The starting design is a 63-residue minibinder against a hydrolase from Alphaproteobacteria, possibly a single domain of that enzyme. Nothing here has been assayed: all structures and effects on binding are computed.

Target sequence: MSRPTLIPVADAARAPAPPTPGGTGEEAVDTLARTLWGEARGEPVRGIEAVAAVIVNRVRAAERRGGFWWGGSVVAVCRKPYQFSCWNADDPNRPQLLAVTAADPVFATCLRVARRAVAGLLPDPTGGATHYHALGLHPDWAAGHTPSAEIGRHLFYTTTE

Starting design: MDEEFMLIITRPNGRTAGLYALVSPRGRITFLYPLGISPARFRFKQARREEYRRLIREYLRRR

Backbone model:
Amino acid sequence: MSRPTLIPVADAARAPAPPTPGGTGEEAVDTLARTLWGEARGEPVRGIEAVAAVIVNRVRAAERRGGFWWGGSVVAVCRKPYQFSCWNADDPNRPQLLAVTAADPVFATCLRVARRAVAGLLPDPTGGATHYHALGLHPDWAAGHTPSAEIGRHLFYTTTE
Amino acid sequence: MDEEFMLIITRPNGRTAGLYALVSPRGRITFLYPLGISPARFRFKQARREEYRRLIREYLRRR
Repeated sequence: MSRPTLIPVADAARAPAPPTPGGTGEEAVDTLARTLWGEARGEPVRGIEAVAAVIVNRVRAAERRGGFWWGGSVVAVCRKPYQFSCWNADDPNRPQLLAVTAADPVFATCLRVARRAVAGLLPDPTGGATHYHALGLHPDWAAGHTPSAEIGRHLFYTTTE
Repeated sequence: MDEEFMLIITRPNGRTAGLYALVSPRGRITFLYPLGISPARFRFKQARREEYRRLIREYLRRR
């Protein structure tokens, strides 16, 4: 059985999230679309929209707080280590995630949703959720809280404290 | 004030996985499971919670 090893993030070189170079919306849209594809490609469109809303809500919550642990931009939130598995260096789907194009009809949908979300034009079906989990899970952060929405195969939460 | 950790798990097949955790100044450990984690991966990580807490606490004690 493998043993875990620990790598403290505080002991690694810290870099602030860089500003998005050049086409700010273009990188945000692309990163969000890939995150949606990786997280929700098997969900109905409303489930893809719900995951996009969670990411936007995290950005907005971080803006209101003057920063927060999950990141303060769409790119930073999507790329926060081990929050969206598809970006993990060891995720077996990562090569597909990086290679997928708009020729894939699900990714084309993810791009369309991502463009609306980044533009601030996506209605939020989750009621302001910043968390979700699959049906049948009981994460510690969900204990004692009522979901704000059930969309596709996910439960969404606005409160986790 | 929370201190961030990434725990790396090496499996017998040589693949690696990780789990992110926050540790509050009072020592509460909150595991930050991936939002879209599968039920099987979630149960695997949950079964190892006490080992992960021990590793974090040992690290904190030694520094």

The binder's first strand pairs with the target, its E4, M6 and I8 forming backbone hydrogen bonds with target V9, I7 and T5. Y20, on the second strand, rests against target V9, K80 and P81. A binder loop sets L35 among target F84, H131 and Y132. The binder's helix runs from target L137 and D140 to target P4, L6 and P8. Below, residues belong to the binder unless marked as the target's, and each variant is made from the incumbent, the best design so far.

## Variant 1: E4->K/L19->G

E4 lies against target V9 and forms a salt bridge with target K80, while second-strand L19 has no lasting contact. Swapped into the incumbent, the pair greatly impairs predicted binding. No reliable pose emerges. Lysine may be repelled by target K80, or glycine may loosen the sheet.

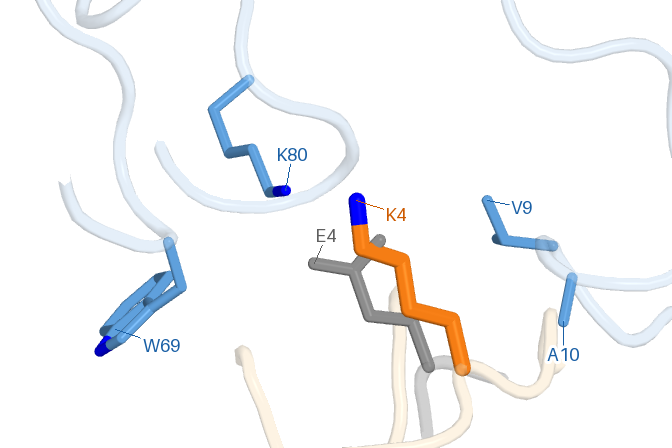
E4->K overlaid on the earlier pose near target V9 and K80, with the old side chain gray, the new one orange and target residues blue. Each close-up shows one of several predicted models, with close polar atoms joined by dashes; the text follows the consensus of the predictions, so the two can differ.

## Variant 2: M6->F

M6 pairs with target I7 and touches target Y82. The prediction is a far worse binder, with no dependable placement. A rigid ring may fit poorly where methionine can bend.

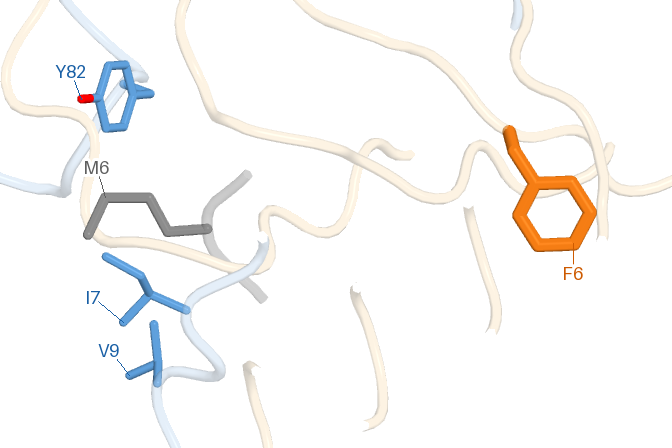
M6->F overlaid on the earlier pose near target I7, V9 and Y82.

## Variant 3: G18->F/Y52->I

Second-strand G18 grazes target Y82, and helical Y52 rests on target P4. In the modelled complex, the variant is affinity-reducing. Its pose is uncertain, but crowding at position 18 or loss of the ring at 52 could be responsible.

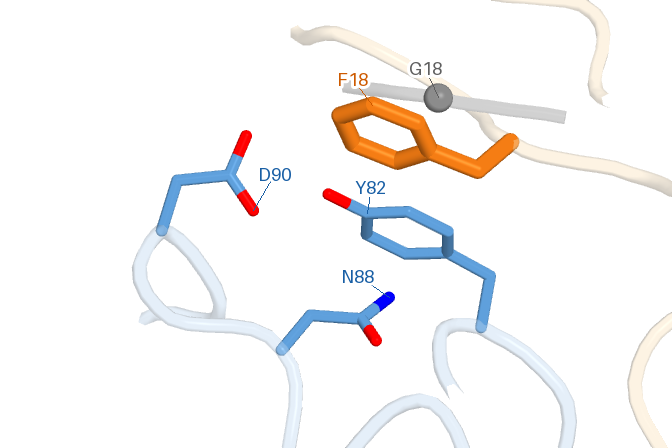
G18->F beside target Y82, N88 and D90.

## Variant 4: T16->A/L35->W

Second-strand T16 hydrogen-bonds to target D90, while L35 bonds through its backbone to target Q83 and sits among aromatic rings. Together, the changes impair computed binding and leave the pose unresolved. Tryptophan may be too large, and alanine lacks threonine's hydroxyl.

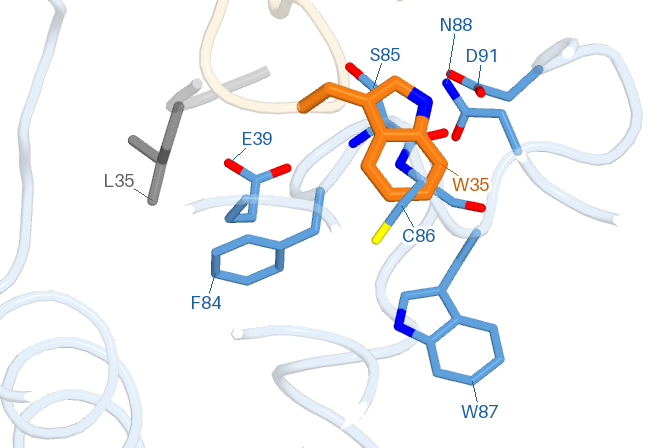
L35->W overlaid on the earlier pose near target E39, F84 and W87.

## Variant 5: R49->H

From the helix, R49 forms a salt bridge with target D140. Histidine gives a worse predicted binder. No pose is trustworthy, though a shorter, mostly neutral side chain plausibly suits this acidic neighbour less.

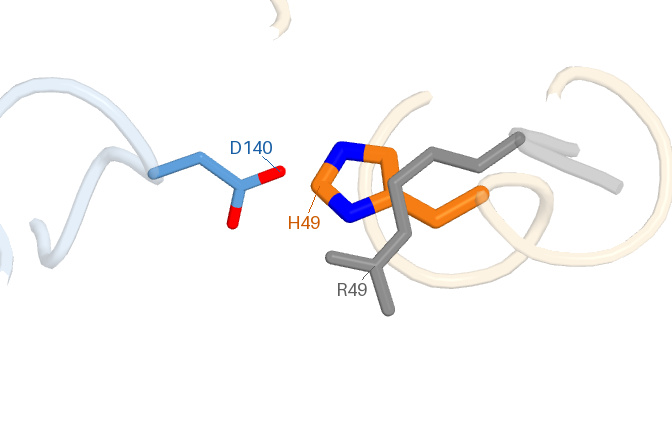
R49->H beside target D140.

## Variant 6: Y20->E/R48->L

Y20 covers target V9, K80 and P81, whereas helical R48 has no stable partner. The pair is predicted to reduce affinity. The binder cannot be placed with confidence; trading a broad ring for a carboxylate may cost packing, but neither change is isolated.

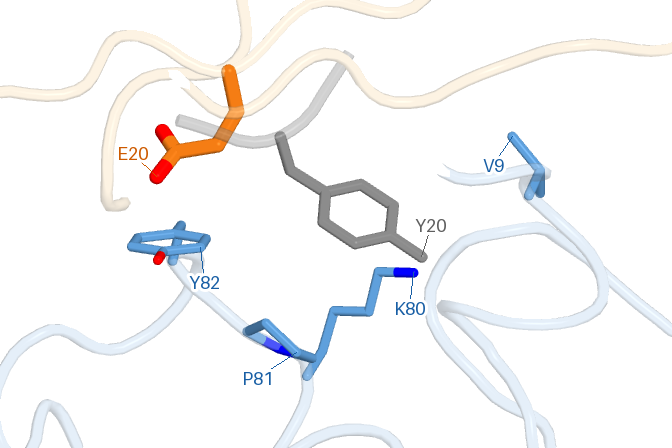
Y20->E beside target V9, K80, P81 and Y82.

## Variant 7: Q46->I

Helical Q46 only brushes target H138 and D140. Swapped into the incumbent, isoleucine severely impairs modelled binding. No clear pose results, and such faint starting contacts do not explain so large a loss.

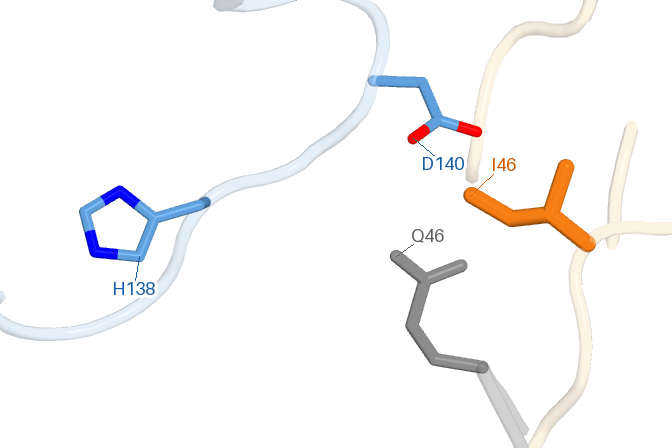
Q46->I overlaid on the earlier pose near target H138 and D140.

## Variant 8: E4->I/G36->S

E4 contacts target V9 and K80, and the loop backbone at G36 hydrogen-bonds to target E39. The result is a better predicted binder, which becomes the incumbent.

I4 keeps the strand pairing and lies against target V9 and W69, so the salt bridge appears dispensable. S36 both hydrogen-bonds to and packs against target E39. Elsewhere, R15 reaches target D90, while I9, T10 and P34 lose contacts. Either the nonpolar packing at 4 or the closer fit at 36 could supply the gain.

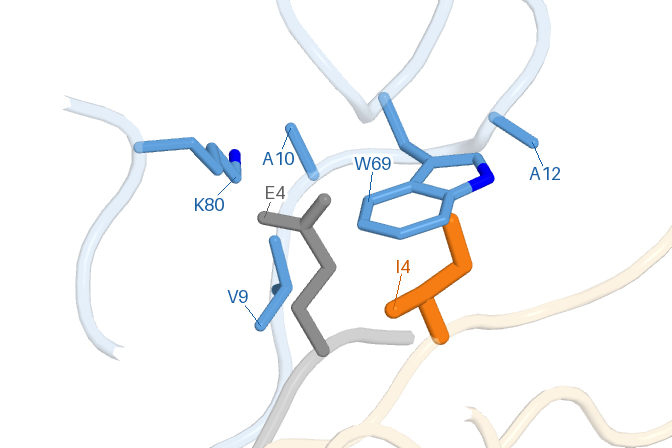
E4->I beside target V9, W69 and K80.

## Variant 9: M6->F

In the new incumbent, M6 still pairs with target I7 and touches target Y82. The change is affinity-reducing in the computed complex. F6 retains those contacts and adds packing against target I7. T10, R11 and P34 gain contacts, but T16 loses a backbone hydrogen bond to target D90. The ring may shift the binder's seating unfavorably.

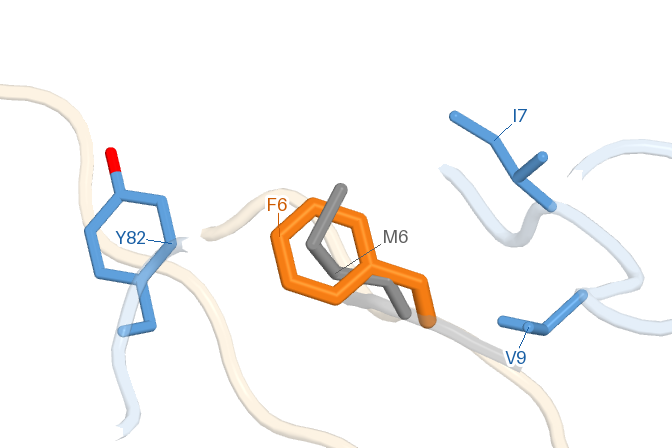
M6->F beside target I7, V9 and Y82.

## Variant 10: L35->I/Y59->F

L35 bonds to the backbone of target Q83 and touches target F84, H131 and Y132; helical Y59 covers target L6 and P8. These changes impair predicted binding. F59 keeps its contacts, whereas I35 loses target Q83 and H131. Branching near the loop backbone is thus the likelier cause, though it is not tested alone.

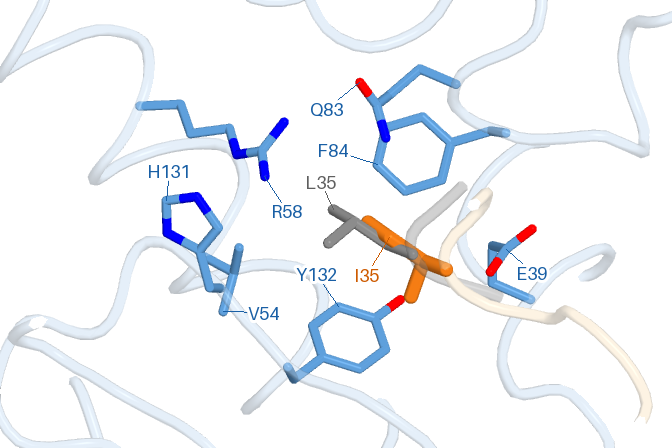
L35->I beside target Q83, F84, H131 and Y132.

## Variant 11: R41->H/R49->K

On the helix, R41 hydrogen-bonds to target S85 and forms a salt bridge with target D91, as R49 does with target D140. The prediction is essentially no change in binding, and the incumbent stays. Both bridges disappear, while T16 meets target Y82 and L32 meets target W141. The bridges may contribute little, or the new packing may compensate.

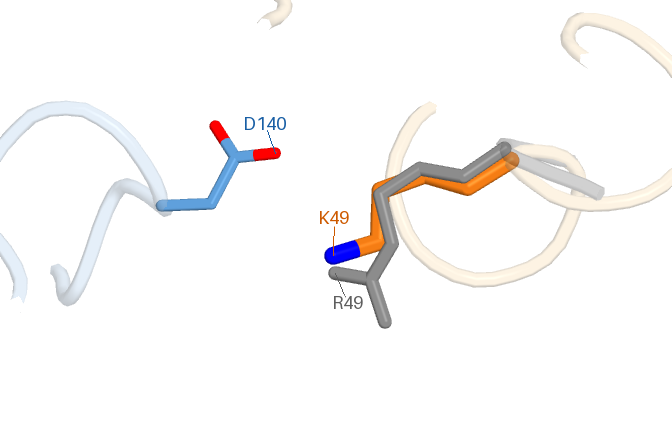
R49->K beside target D140.

## Variant 12: L35->P

L35 still engages target Q83, F84, H131 and Y132. In the modelled complex, proline is affinity-enhancing, and it is carried forward. P35 nestles against target R58, Q83 and F84, and its backbone hydrogen bond now goes to target Y132. Proline restricts backbone rotation, so it may hold the loop in a shape that suits this pocket.

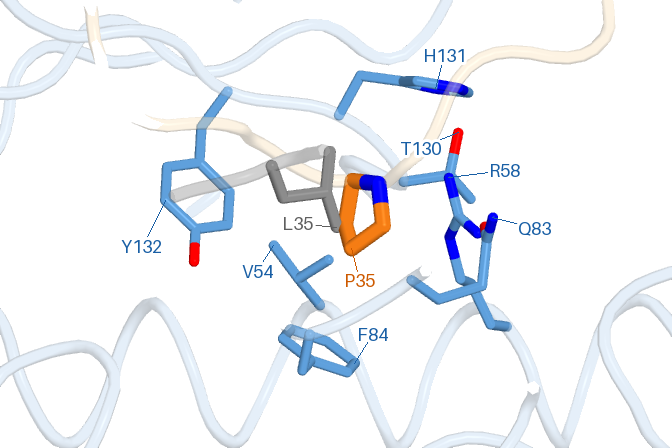
L35->P beside target R58, Q83, F84 and Y132.

## Variant 13: F5->Y/P39->V

First-strand F5 lies over target L6 and P8, and helical P39 touches target L137. Swapped into the incumbent, the pair leaves predicted binding about the same and is not kept. Y5 preserves the ring's contacts, V39 largely withdraws from target L137, and I37 reaches target W141. Small gains and losses may cancel.

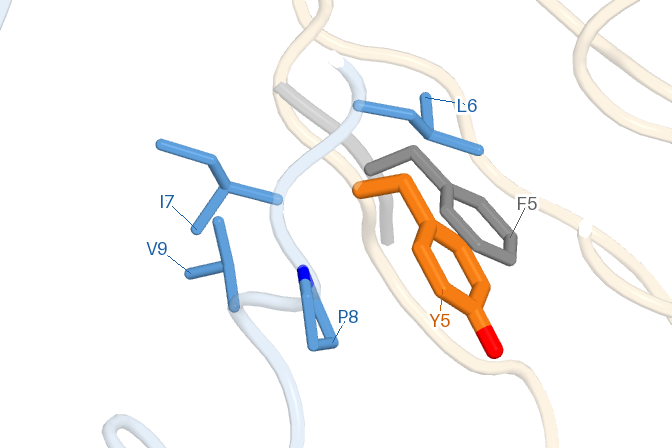
F5->Y beside target L6 and P8.

## Variant 14: M6->F/Q46->R

M6 contacts target I7 and Y82, and Q46 now hydrogen-bonds to target D140, including its backbone. This yields a far worse computed binder with no credible pose. Phenylalanine is already unfavorable alone, and arginine may also disrupt glutamine's hydrogen bonds.

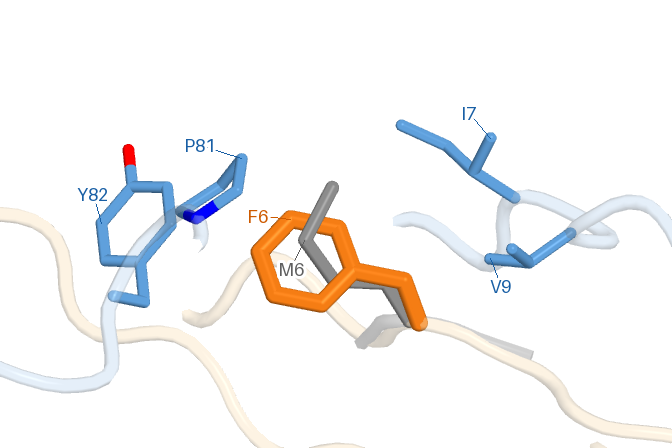
M6->F beside target I7, P81 and Y82.

## Variant 15: F5->L/P35->E

F5 covers target L6 and P8, while P35 engages target R58, Q83, F84 and Y132. The variant is expected to reduce affinity. L5 keeps the same partners. E35 forms a salt bridge with target R58 and a hydrogen bond with target Q83, but loses target F84 and the backbone bond to target Y132. These polar contacts may not repay the cost of burying a charge and freeing the loop; the smaller L5 could also contribute.

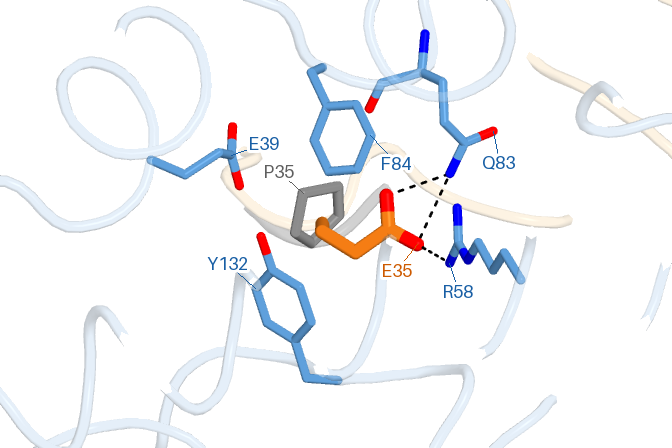
P35->E near target R58, Q83 and Y132, with the old binder overlaid on the new pose.

## Variant 16: E3->Y/F5->M

On the first strand, E3 has no persistent contact and F5 spans target L6 and P8. The changes impair modelled binding. Y3 finds no partner, and M5 reaches only target L6, suggesting that a ring covers this patch better.

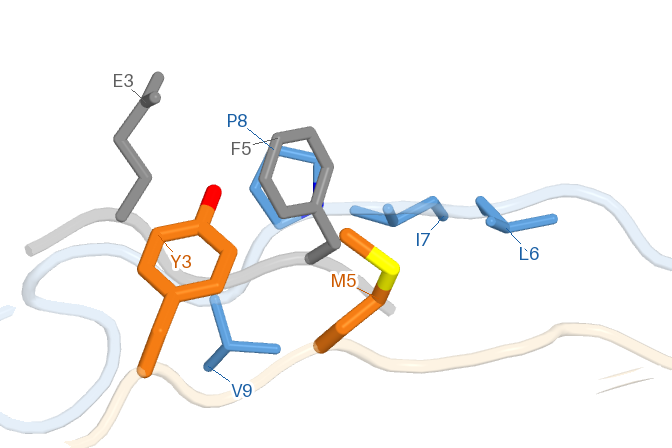
E3->Y/F5->M beside target L6 and P8.

## Variant 17: F5->Y/R11->E

F5 rests on target L6 and P8; R11, further along the strand, makes no steady contact. The pair gives a better predicted binder and becomes the incumbent.

Y5 keeps the same partners, and E11 has none. Elsewhere, I9 regains target P4 and E58 forms a salt bridge with target R3, while T16 loses hydrogen bonds to target Y82 and D90. Since tyrosine brings no net gain alongside P39->V, the charge reversal may help indirectly, but neither change is isolated.

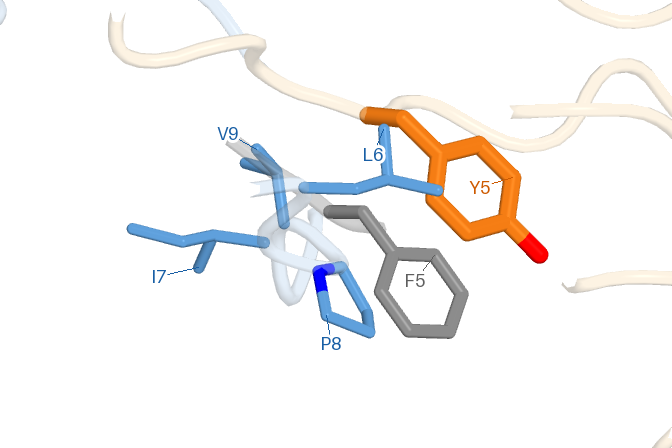
F5->Y beside target L6, I7 and P8.

## Variant 18: M6->F/F42->M

M6 contacts target I7 and Y82, and helical F42 leans on target L137 and P139. In the computed complex, the variant is affinity-reducing. F6 adds packing against target I7, and M42 adds target H138. Y20, Y33 and Q46 gain contacts, but I9, R15 and T16 lose theirs with target P4, P92 and Y82, respectively. The ring at 6 may again unsettle the sheet, leaving the role of M42 unclear.

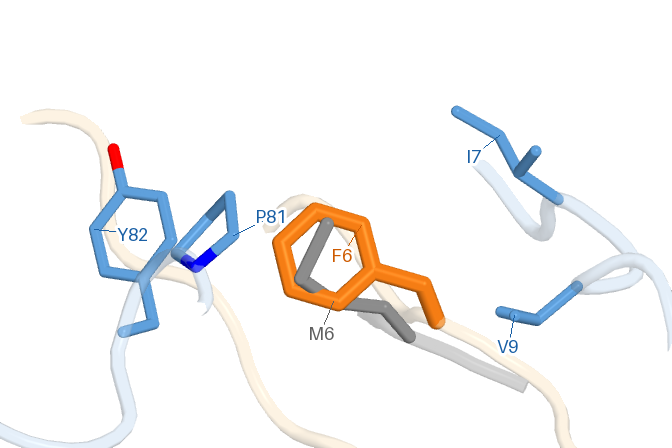
M6->F beside target I7, V9, P81 and Y82.

## The resulting design

Variant 17 is the best overall, carrying E4->I/F5->Y/R11->E/L35->P/G36->S. It is predicted to bind far better than the start, with a confidently modelled interface.

Final design: MDEIYMLIITEPNGRTAGLYALVSPRGRITFLYPPSISPARFRFKQARREEYRRLIREYLRRR

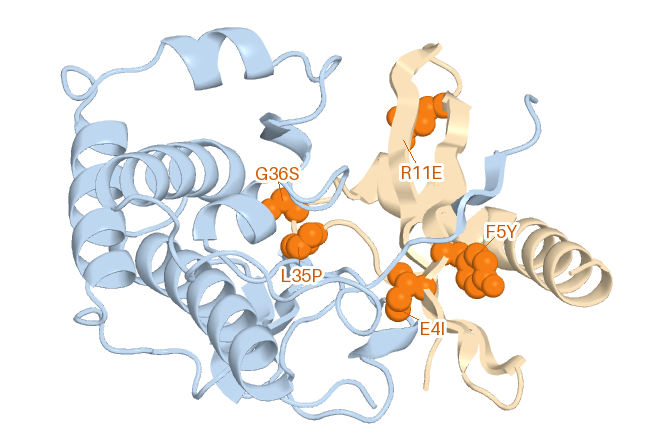
The whole final complex, with the target pale blue, the binder pale orange and side chains that differ from the start as orange spheres.

The predictions favor a first strand that pairs with target T5, I7 and V9. It carries a nonpolar residue at 4 for target V9 and W69, an aromatic ring at 5 for target L6 and P8, and flexible methionine at 6 beside target Y82. In the loop, they favor proline at 35, which ends up against target Y132, and serine at 36 for target E39, although serine is only introduced together with I4.

Retained aromatic and nonpolar side chains complete the modelled interface: Y20 against target K80 through Y82, L32 against target W69 and W141, F42 against target L137 and P139, and Y52, L55, I56 and Y59 over target P4 and L6. Salt bridges join R53 to target D140 and E58 to target R3, though neither is tested directly.

The predictions argue against phenylalanine at 6, isoleucine at 46 and histidine at 49, each unfavorable alone. Paired changes also cast doubt on lysine at 4, leucine or methionine at 5, bulk at 18, glutamate at 20, and tryptophan, isoleucine or glutamate at 35. Overall, they appear to favor a well-seated strand and a compact, constrained loop over larger side chains that merely add contacts.